# A nanobody on the helix and strand of anthranilate synthase

The surface this nanobody covers on bacterial anthranilate synthase takes in the N-terminus, a stretch of beta strand, a short helix and the loops beside them. Every structure here is a prediction, and so is every outcome, with nothing measured.

Target sequence: MILLIDNYDSFAFNLYQSLAGMGAQVHVVRNDAHSVEALLEQAPTAIVLSPGPGRPKDAGVCLDLLAALPKGLPVLGVCLGHQSLVEHYGGDLEVDEGPVHGKASLVHHDGQGLFRGLPSPFPCGRYHSLRAVRATLPDCLELRAWTEAGDVMAVQHTGEAHFGLQFHPESILTPQGDQLLAQFLLLSGEPATAR

Starting nanobody: QVQLQESGGGLVQAGGSLRLSCAGSGRIEDINVRAWFRQAPGKEREFVSSINKNGGRSVYRDSVKGRFTIARDNAANAVYLQMNSLKPEDTAVYYCAAYQFFGEDRYWGQGTQVTVSS

Backbone model:
Amino acid sequence: MILLIDNYDSFAFNLYQSLAGMGAQVHVVRNDAHSVEALLEQAPTAIVLSPGPGRPKDAGVCLDLLAALPKGLPVLGVCLGHQSLVEHYGGDLEVDEGPVHGKASLVHHDGQGLFRGLPSPFPCGRYHSLRAVRATLPDCLELRAWTEAGDVMAVQHTGEAHFGLQFHPESILTPQGDQLLAQFLLLSGEPATAR
Amino acid sequence: QVQLQESGGGLVQAGGSLRLSCAGSGRIEDINVRAWFRQAPGKEREFVSSINKNGGRSVYRDSVKGRFTIARDNAANAVYLQMNSLKPEDTAVYYCAAYQFFGEDRYWGQGTQVTVSS
Repeated sequence: MILLIDNYDSFAFNLYQSLAGMGAQVHVVRNDAHSVEALLEQAPTAIVLSPGPGRPKDAGVCLDLLAALPKGLPVLGVCLGHQSLVEHYGGDLEVDEGPVHGKASLVHHDGQGLFRGLPSPFPCGRYHSLRAVRATLPDCLELRAWTEAGDVMAVQHTGEAHFGLQFHPESILTPQGDQLLAQFLLLSGEPATAR
Repeated sequence: QVQLQESGGGLVQAGGSLRLSCAGSGRIEDINVRAWFRQAPGKEREFVSSINKNGGRSVYRDSVKGRFTIARDNAANAVYLQMNSLKPEDTAVYYCAAYQFFGEDRYWGQGTQVTVSS
């Protein structure tokens, strides 16, 4: 079962639909509906942290859940979820010079992790006002994807199956987004099929 | 309905080991999660470990990580808790549980006493 933490986000349903449409069993819970202990008692096979407003400190249980994760549990953070993962591992966040709202950007990647077999670059939908500070990314987070301007677009932990995407794989502006989600589902032990 | 029965409790010296077993019977096919809880005298029942049906994913309370291992045997319809490096604070009645994801009802065994002497 995939545990999807909904950060009160209008895109969380699209993320749910993409994962469930690939055959995954997904339970959606809001970030303030259950204690961390109650969530972990469900023995999830993976966790997905949705997009959402504000900063990681405002995202309910997200930071506390990341701090309590069992070893080997896959995690995907999307937008705010990615920012929560970066902050959890000791990285910094900064305000974008101008908010990115409903804009596709070309994203370059190194073909590793979730990006195996994807073209580089490819278009990605972006809907954010915060970003990770590239210069202060902790050593335990590998940079996987970036814009031509050098903005951090994806990270992966060196030891755990923890993945962060600043862009929205569930967006219509991200045509290859389902391939990224399918790669994550393979790690979860859940069924996965291409759309 | 599901019936659960624990065994393997007892008295052990600090630093010792015990292996708890939980035999399950009845309609197990609807169960997503198998788990161990414990209750010390005067305290509330607390989560120890869980394992799901599909993935072999295991979750542990922080105070038992690296010392306890949950395992399942689907052919025997059994769940085990290997408890190593036992401490006096591990003294409790240990309960095995079975439930659906976010289900309201949980099936419980009768409990087995574990006593760790200093």

Residues are numbered sequentially along each chain, without an antibody numbering scheme. Every mutation is in the binder, and each design is built on and compared with the baseline, the best design so far.

## The helix end and the loops around it

Does N32D/Y99K/F102L weaken or strengthen the predicted grip? It weakens it greatly. In the baseline, the binder's Y99 hydrogen bonds to the backbone of target E41, at the helix end. Its F102, also in CDR3, lies against target L3, H27, V29, H34, L39 and Q42, while its N32 has no steady contact. The mutant has no reliable pose, and the three mutations cannot be judged separately.

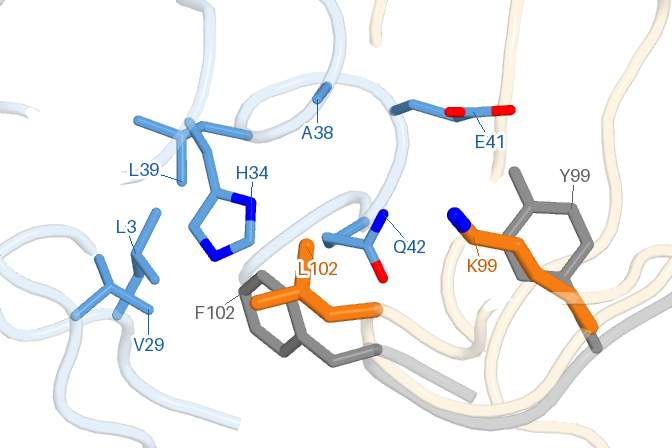
F102L and Y99K near target L39, E41 and Q42, with old side chains in gray, new ones in orange and target residues in blue. Here and below, any dashes link polar atoms that lie close in one sampled model; the description keeps to bonds found in a majority of the models.

Is Y99A alone a predicted upgrade? No, it is a steep downgrade, with no convincing pose. Alanine has neither the ring nor the hydroxyl, so it cannot reach the backbone of target E41 as tyrosine does. That bond may matter, as may the ring's bulk.

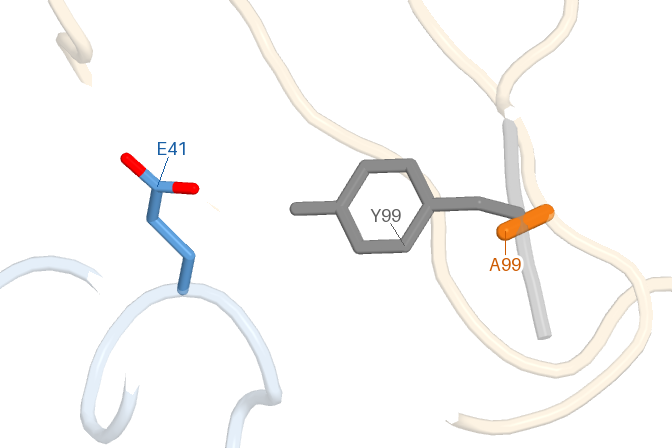
Y99A beside target E41, with the variant laid onto the baseline pose.

How does S50N/R57F/F102V alter recognition of the target? Predicted recognition gets much worse, and the pose becomes uncertain. In CDR2, the binder's S50 only grazes the helix end, but its R57 hydrogen bonds to the backbone of target T45, G72 and L187. Phenylalanine's side chain cannot do that, and valine offers far less surface than the binder's F102. Either loss could contribute.

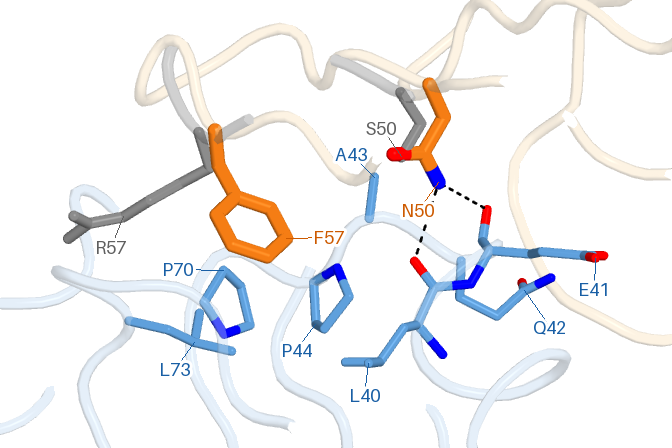
R57F and S50N with target L40 through P44, P70 and L73.

## The strand and the face beside it

Is N54I/F102L predicted to bind more strongly? No, it appears to bind far more weakly and has no dependable pose. The binder's N54 has no steady contact to lose, while leucine replaces a ring that spans the target's strand and helix. This pair alone cannot show which mutation is responsible.

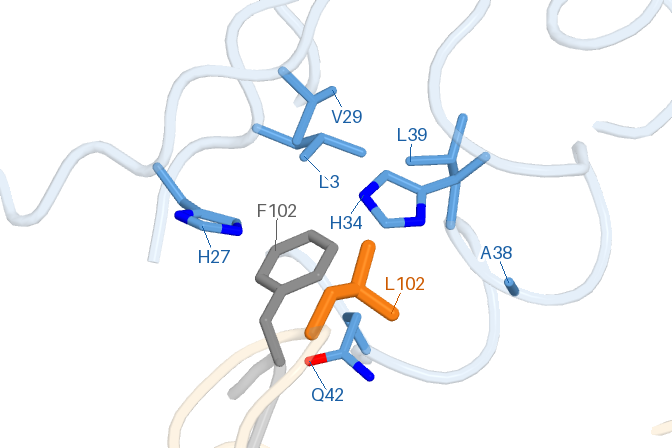
F102L among target L3, H27, V29, H34, A38, L39 and Q42.

How should F101Q rank against the baseline? Far below it in predicted binding. The binder's F101 rests on target M1, Q25, H27 and Q42, and with glutamine no clear pose emerges. A flexible, polar amide is probably a poor substitute for a flat, hydrophobic ring on this patch.

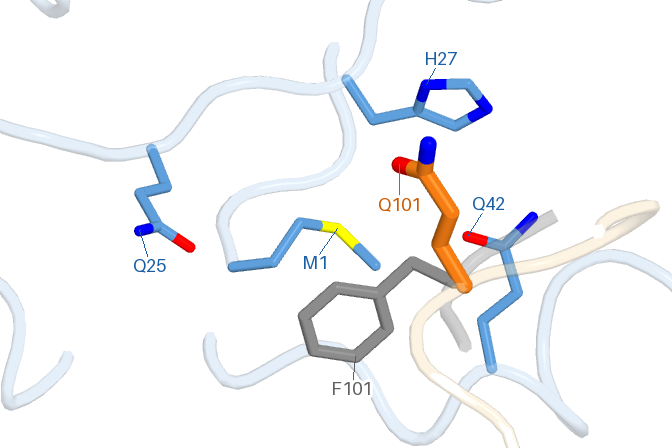
F101Q beside target M1, Q25, H27 and Q42.

Would R57K/F101Y/R106K be expected to raise or lower binding? Lower it, sharply, leaving no trustworthy pose. Each swap looks conservative, but lysine lacks the broad hydrogen-bonding head of arginine. The binder's R57 bonds to target backbone, and its R106 forms a salt bridge with target E41. Tyrosine also adds a hydroxyl to the ring on the strand, so the blame cannot be assigned.

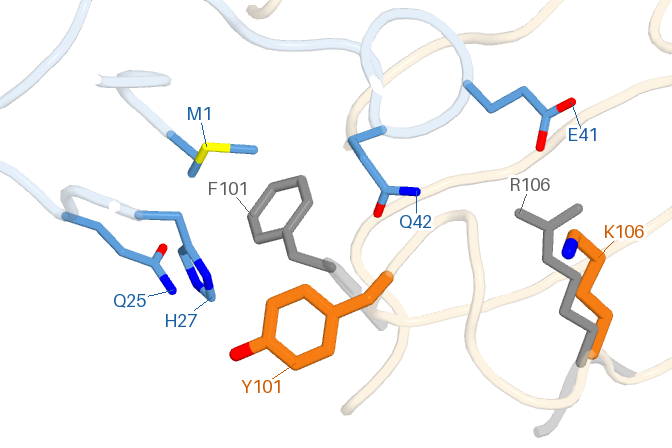
F101Y and R106K with target M1, Q25, H27, E41 and Q42, the variant laid onto the baseline pose.

Does E29S/G56N/F102L loosen or tighten the modelled grip? It tightens it, and this design becomes the baseline. The pose shifts. The binder's L102 sits against target H34, A38, L39 and Q42, and its backbone keeps the hydrogen bond to Q42 and adds one to H27. The binder's new N56 brushes target T45, while its S29, like the glutamate before, has no steady contact.

Elsewhere, binder N32 gains a hydrogen bond to target Q25, and binder S50 gains one to the E41 backbone. Binder N52 and R57 lose their bonds to the backbone of target A43 and T45, respectively. F102L was also in two much weaker designs, so its effect may depend on the mutations around it.

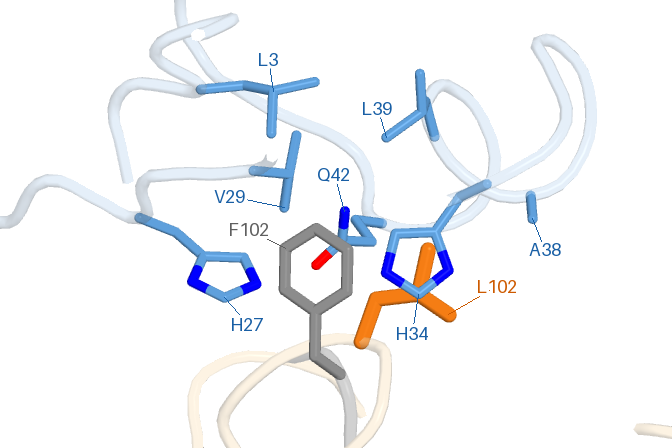
F102L with target H27, H34, A38, L39, Q42 and their neighbours.

Is the reversal L102F a predicted upgrade? No, it is a large downgrade. The ring touches target H27 and V29 as well as the helix, and some other contacts return, but the backbone hydrogen bond to target H27 disappears. This isolates leucine as the favored residue in this background, perhaps because its smaller side chain lets the loop settle better, even though it touches less.

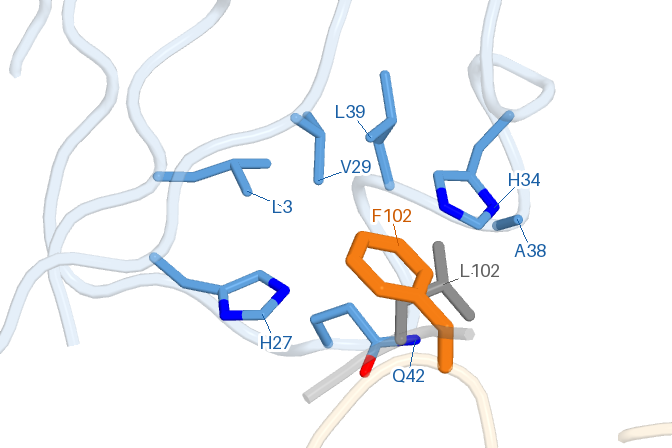
L102F with target H27, V29, H34, L39, Q42 and their neighbours.

How does N56D/F101M/L102H change recognition? It is predicted to worsen greatly, with no settled pose. The binder loses its F101 ring on target H27, puts polar histidine where L102 meets target A38 and L39, and gains a negative charge at a position that skims target T45. Any of these could hurt.

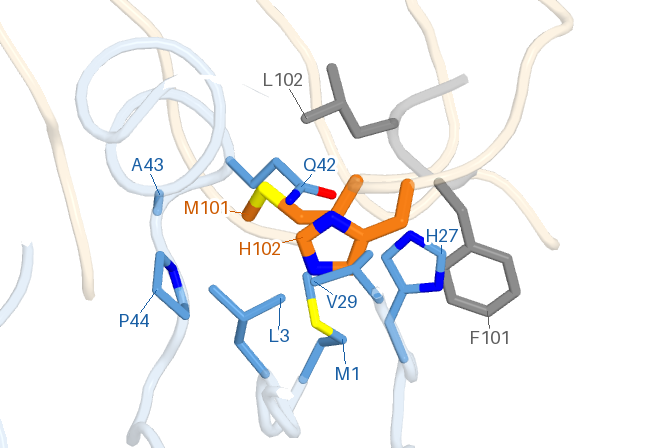
L102H and F101M near target M1, L3, H27, V29 and Q42, the variant laid onto the baseline pose.

## The rim of the interface

Is N54D predicted to bind more strongly? No, it appears comparable, and the baseline stays. The binder's N54 only just reaches target G189, and aspartate makes no steady contact. A small polar residue seems to contribute little here, charged or not.

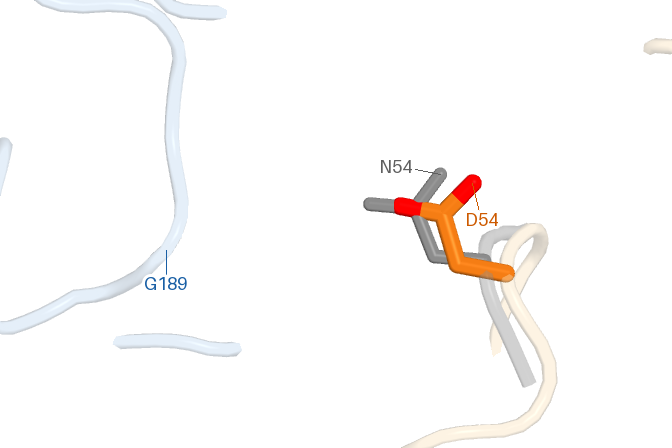
N54D near target G189.

Where should Y99F rank in predicted binding? Far below the baseline, with no reliable pose. By now the binder's Y99 only grazes target E41 and Q42, so its contacts do not explain the drop. With alanine and phenylalanine both faring badly, the ring alone seems insufficient, and the hydroxyl may help hold CDR3 in shape.

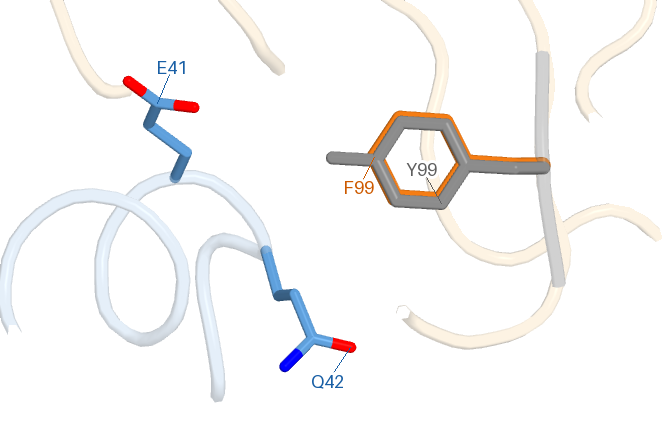
Y99F beside target E41 and Q42.

Should Q100R be expected to raise or lower binding? Raise it, most likely, and it joins the baseline. The binder's Q100 brushes target Q25, whereas arginine has no steady contact. Binder N52 regains its hydrogen bond to the backbone of target A43, and binder L102 loses its bond to target H27. The benefit looks indirect, and that H27 bond is evidently not essential to leucine's fit.

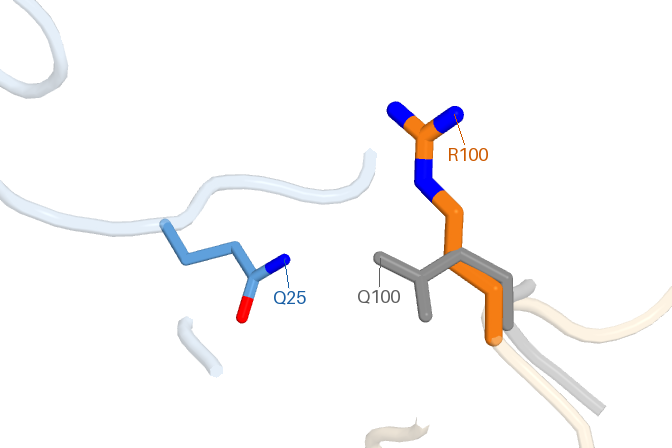
Q100R near target Q25.

## The loops beside the helix and the N-terminus

Does N52F/F101Q/L102T weaken or strengthen the predicted hold? It weakens it severely, and no clear pose remains. Phenylalanine cannot make the side-chain hydrogen bond that the binder's N52 offers the backbone of target A43. Both hydrophobic CDR3 contacts also turn polar. F101Q was harmful alone in an earlier background, so the other two mutations cannot be judged.

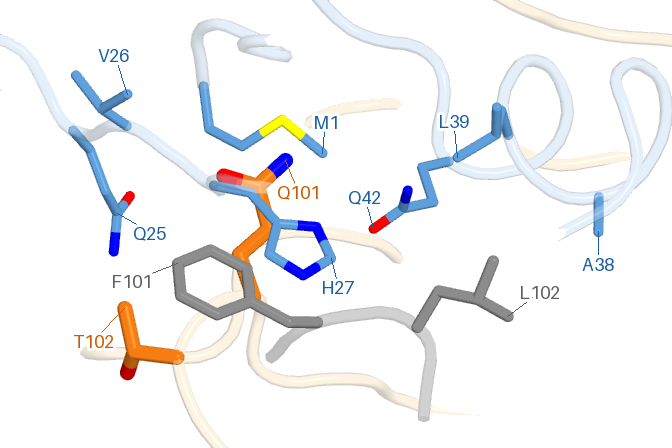
L102T and F101Q near target M1, H27, A38, L39 and Q42, the variant laid onto the baseline pose.

Is I51M/N54I an upgrade in predicted binding? Yes, and both mutations carry forward. The binder's I54 nestles against target T45 and G189, where asparagine only skimmed G189 and E190. Its M51 grazes target A43, just as isoleucine did. Binder N56 gains a hydrogen bond to the backbone of target S188, while binder N32 loses its bond to target Q25.

The new nonpolar contact is a plausible cause, though neither mutation is tested alone. N54I was also part of a much weaker design on the starting sequence, so context appears to matter.

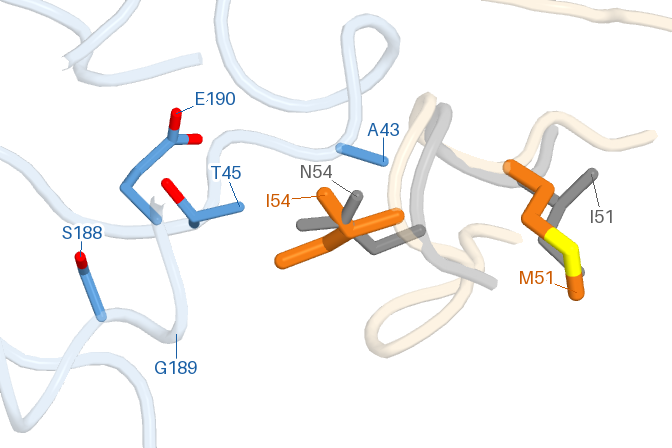
N54I and I51M with target A43, T45, S188, G189 and E190.

What does N32L/G103M do to recognition? Predicted recognition gets far worse, and the pose is uncertain. The binder's N32 lies against target M1, and its G103 passes close to target H34. Methionine may crowd that spot or restrict a turn that needs glycine's flexibility, but losing the asparagine could matter as much.

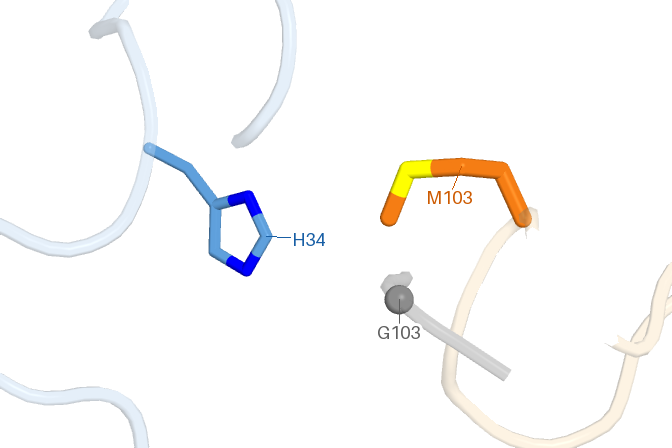
G103M beside target H34, with the variant laid onto the baseline pose.

Is N32K/N52G/N56D predicted to bind more strongly? No, it appears far weaker, with no convincing pose. Glycine removes the binder's N52 side chain from target A43. Aspartate cannot donate a hydrogen bond to the backbone of target S188 as the binder's N56 can, and lysine brings a charge next to target M1. Their separate effects are unknown.

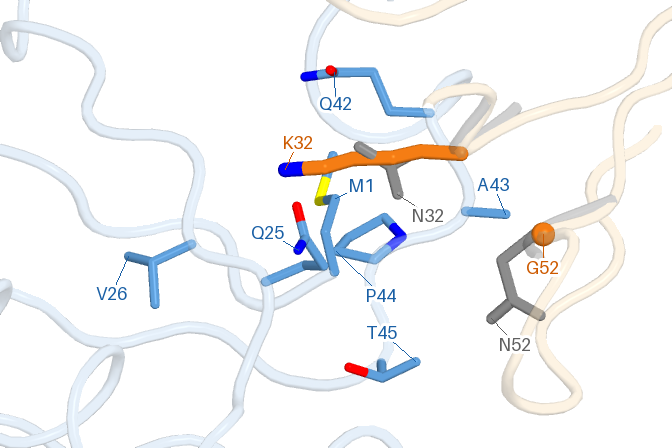
N52G and N32K near target M1, Q25, Q42, A43 and T45, the variant laid onto the baseline pose.

## What this surface asks of a binder

The best design carries E29S/I51M/N54I/G56N/Q100R/F102L. It is predicted to bind far better than the start, with a confidently modelled interface.

Final nanobody: QVQLQESGGGLVQAGGSLRLSCAGSGRISDINVRAWFRQAPGKEREFVSSMNKIGNRSVYRDSVKGRFTIARDNAANAVYLQMNSLKPEDTAVYYCAAYRFLGEDRYWGQGTQVTVSS

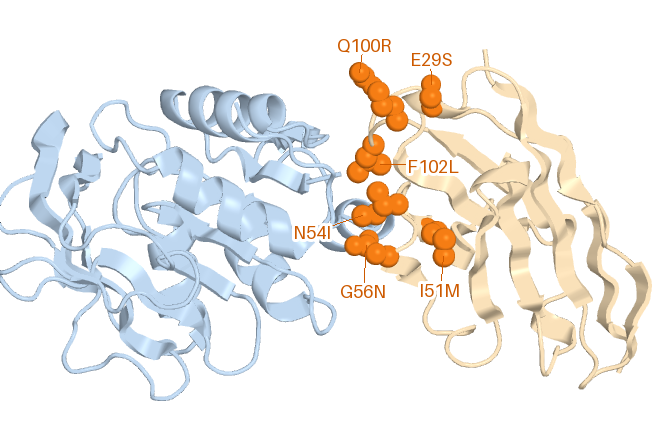
The final complex, with the target in pale blue, the binder in pale orange and side chains that differ from the start as orange spheres.

The predictions favor two hydrophobic anchors in the binder's CDR3: F101 on target M1, V26 and H27, and L102 against target H34, A38, L39 and Q42. They also favor tyrosine at binder position 99 and arginine at 100, although neither makes a steady contact in the final model.

In CDR2, the favored design uses polar side chains to meet the target's exposed backbone: binder S50 to target E41, N52 to A43, N56 to S188 and R57 to G72. Support for these comes from the modelled contacts and from combined mutations. The binder's I54 adds nonpolar contact at the rim, while its V33, F47 and V59 cover the helix end and its N32 rests on target M1.

The predictions argue most directly against glutamine at binder position 101, alanine or phenylalanine at 99, and a return to phenylalanine at 102 once S29 and N56 are in place. More tentatively, they disfavor polar residues at 102, a bulky residue at 103 and the loss of CDR2's hydrogen-bond donors.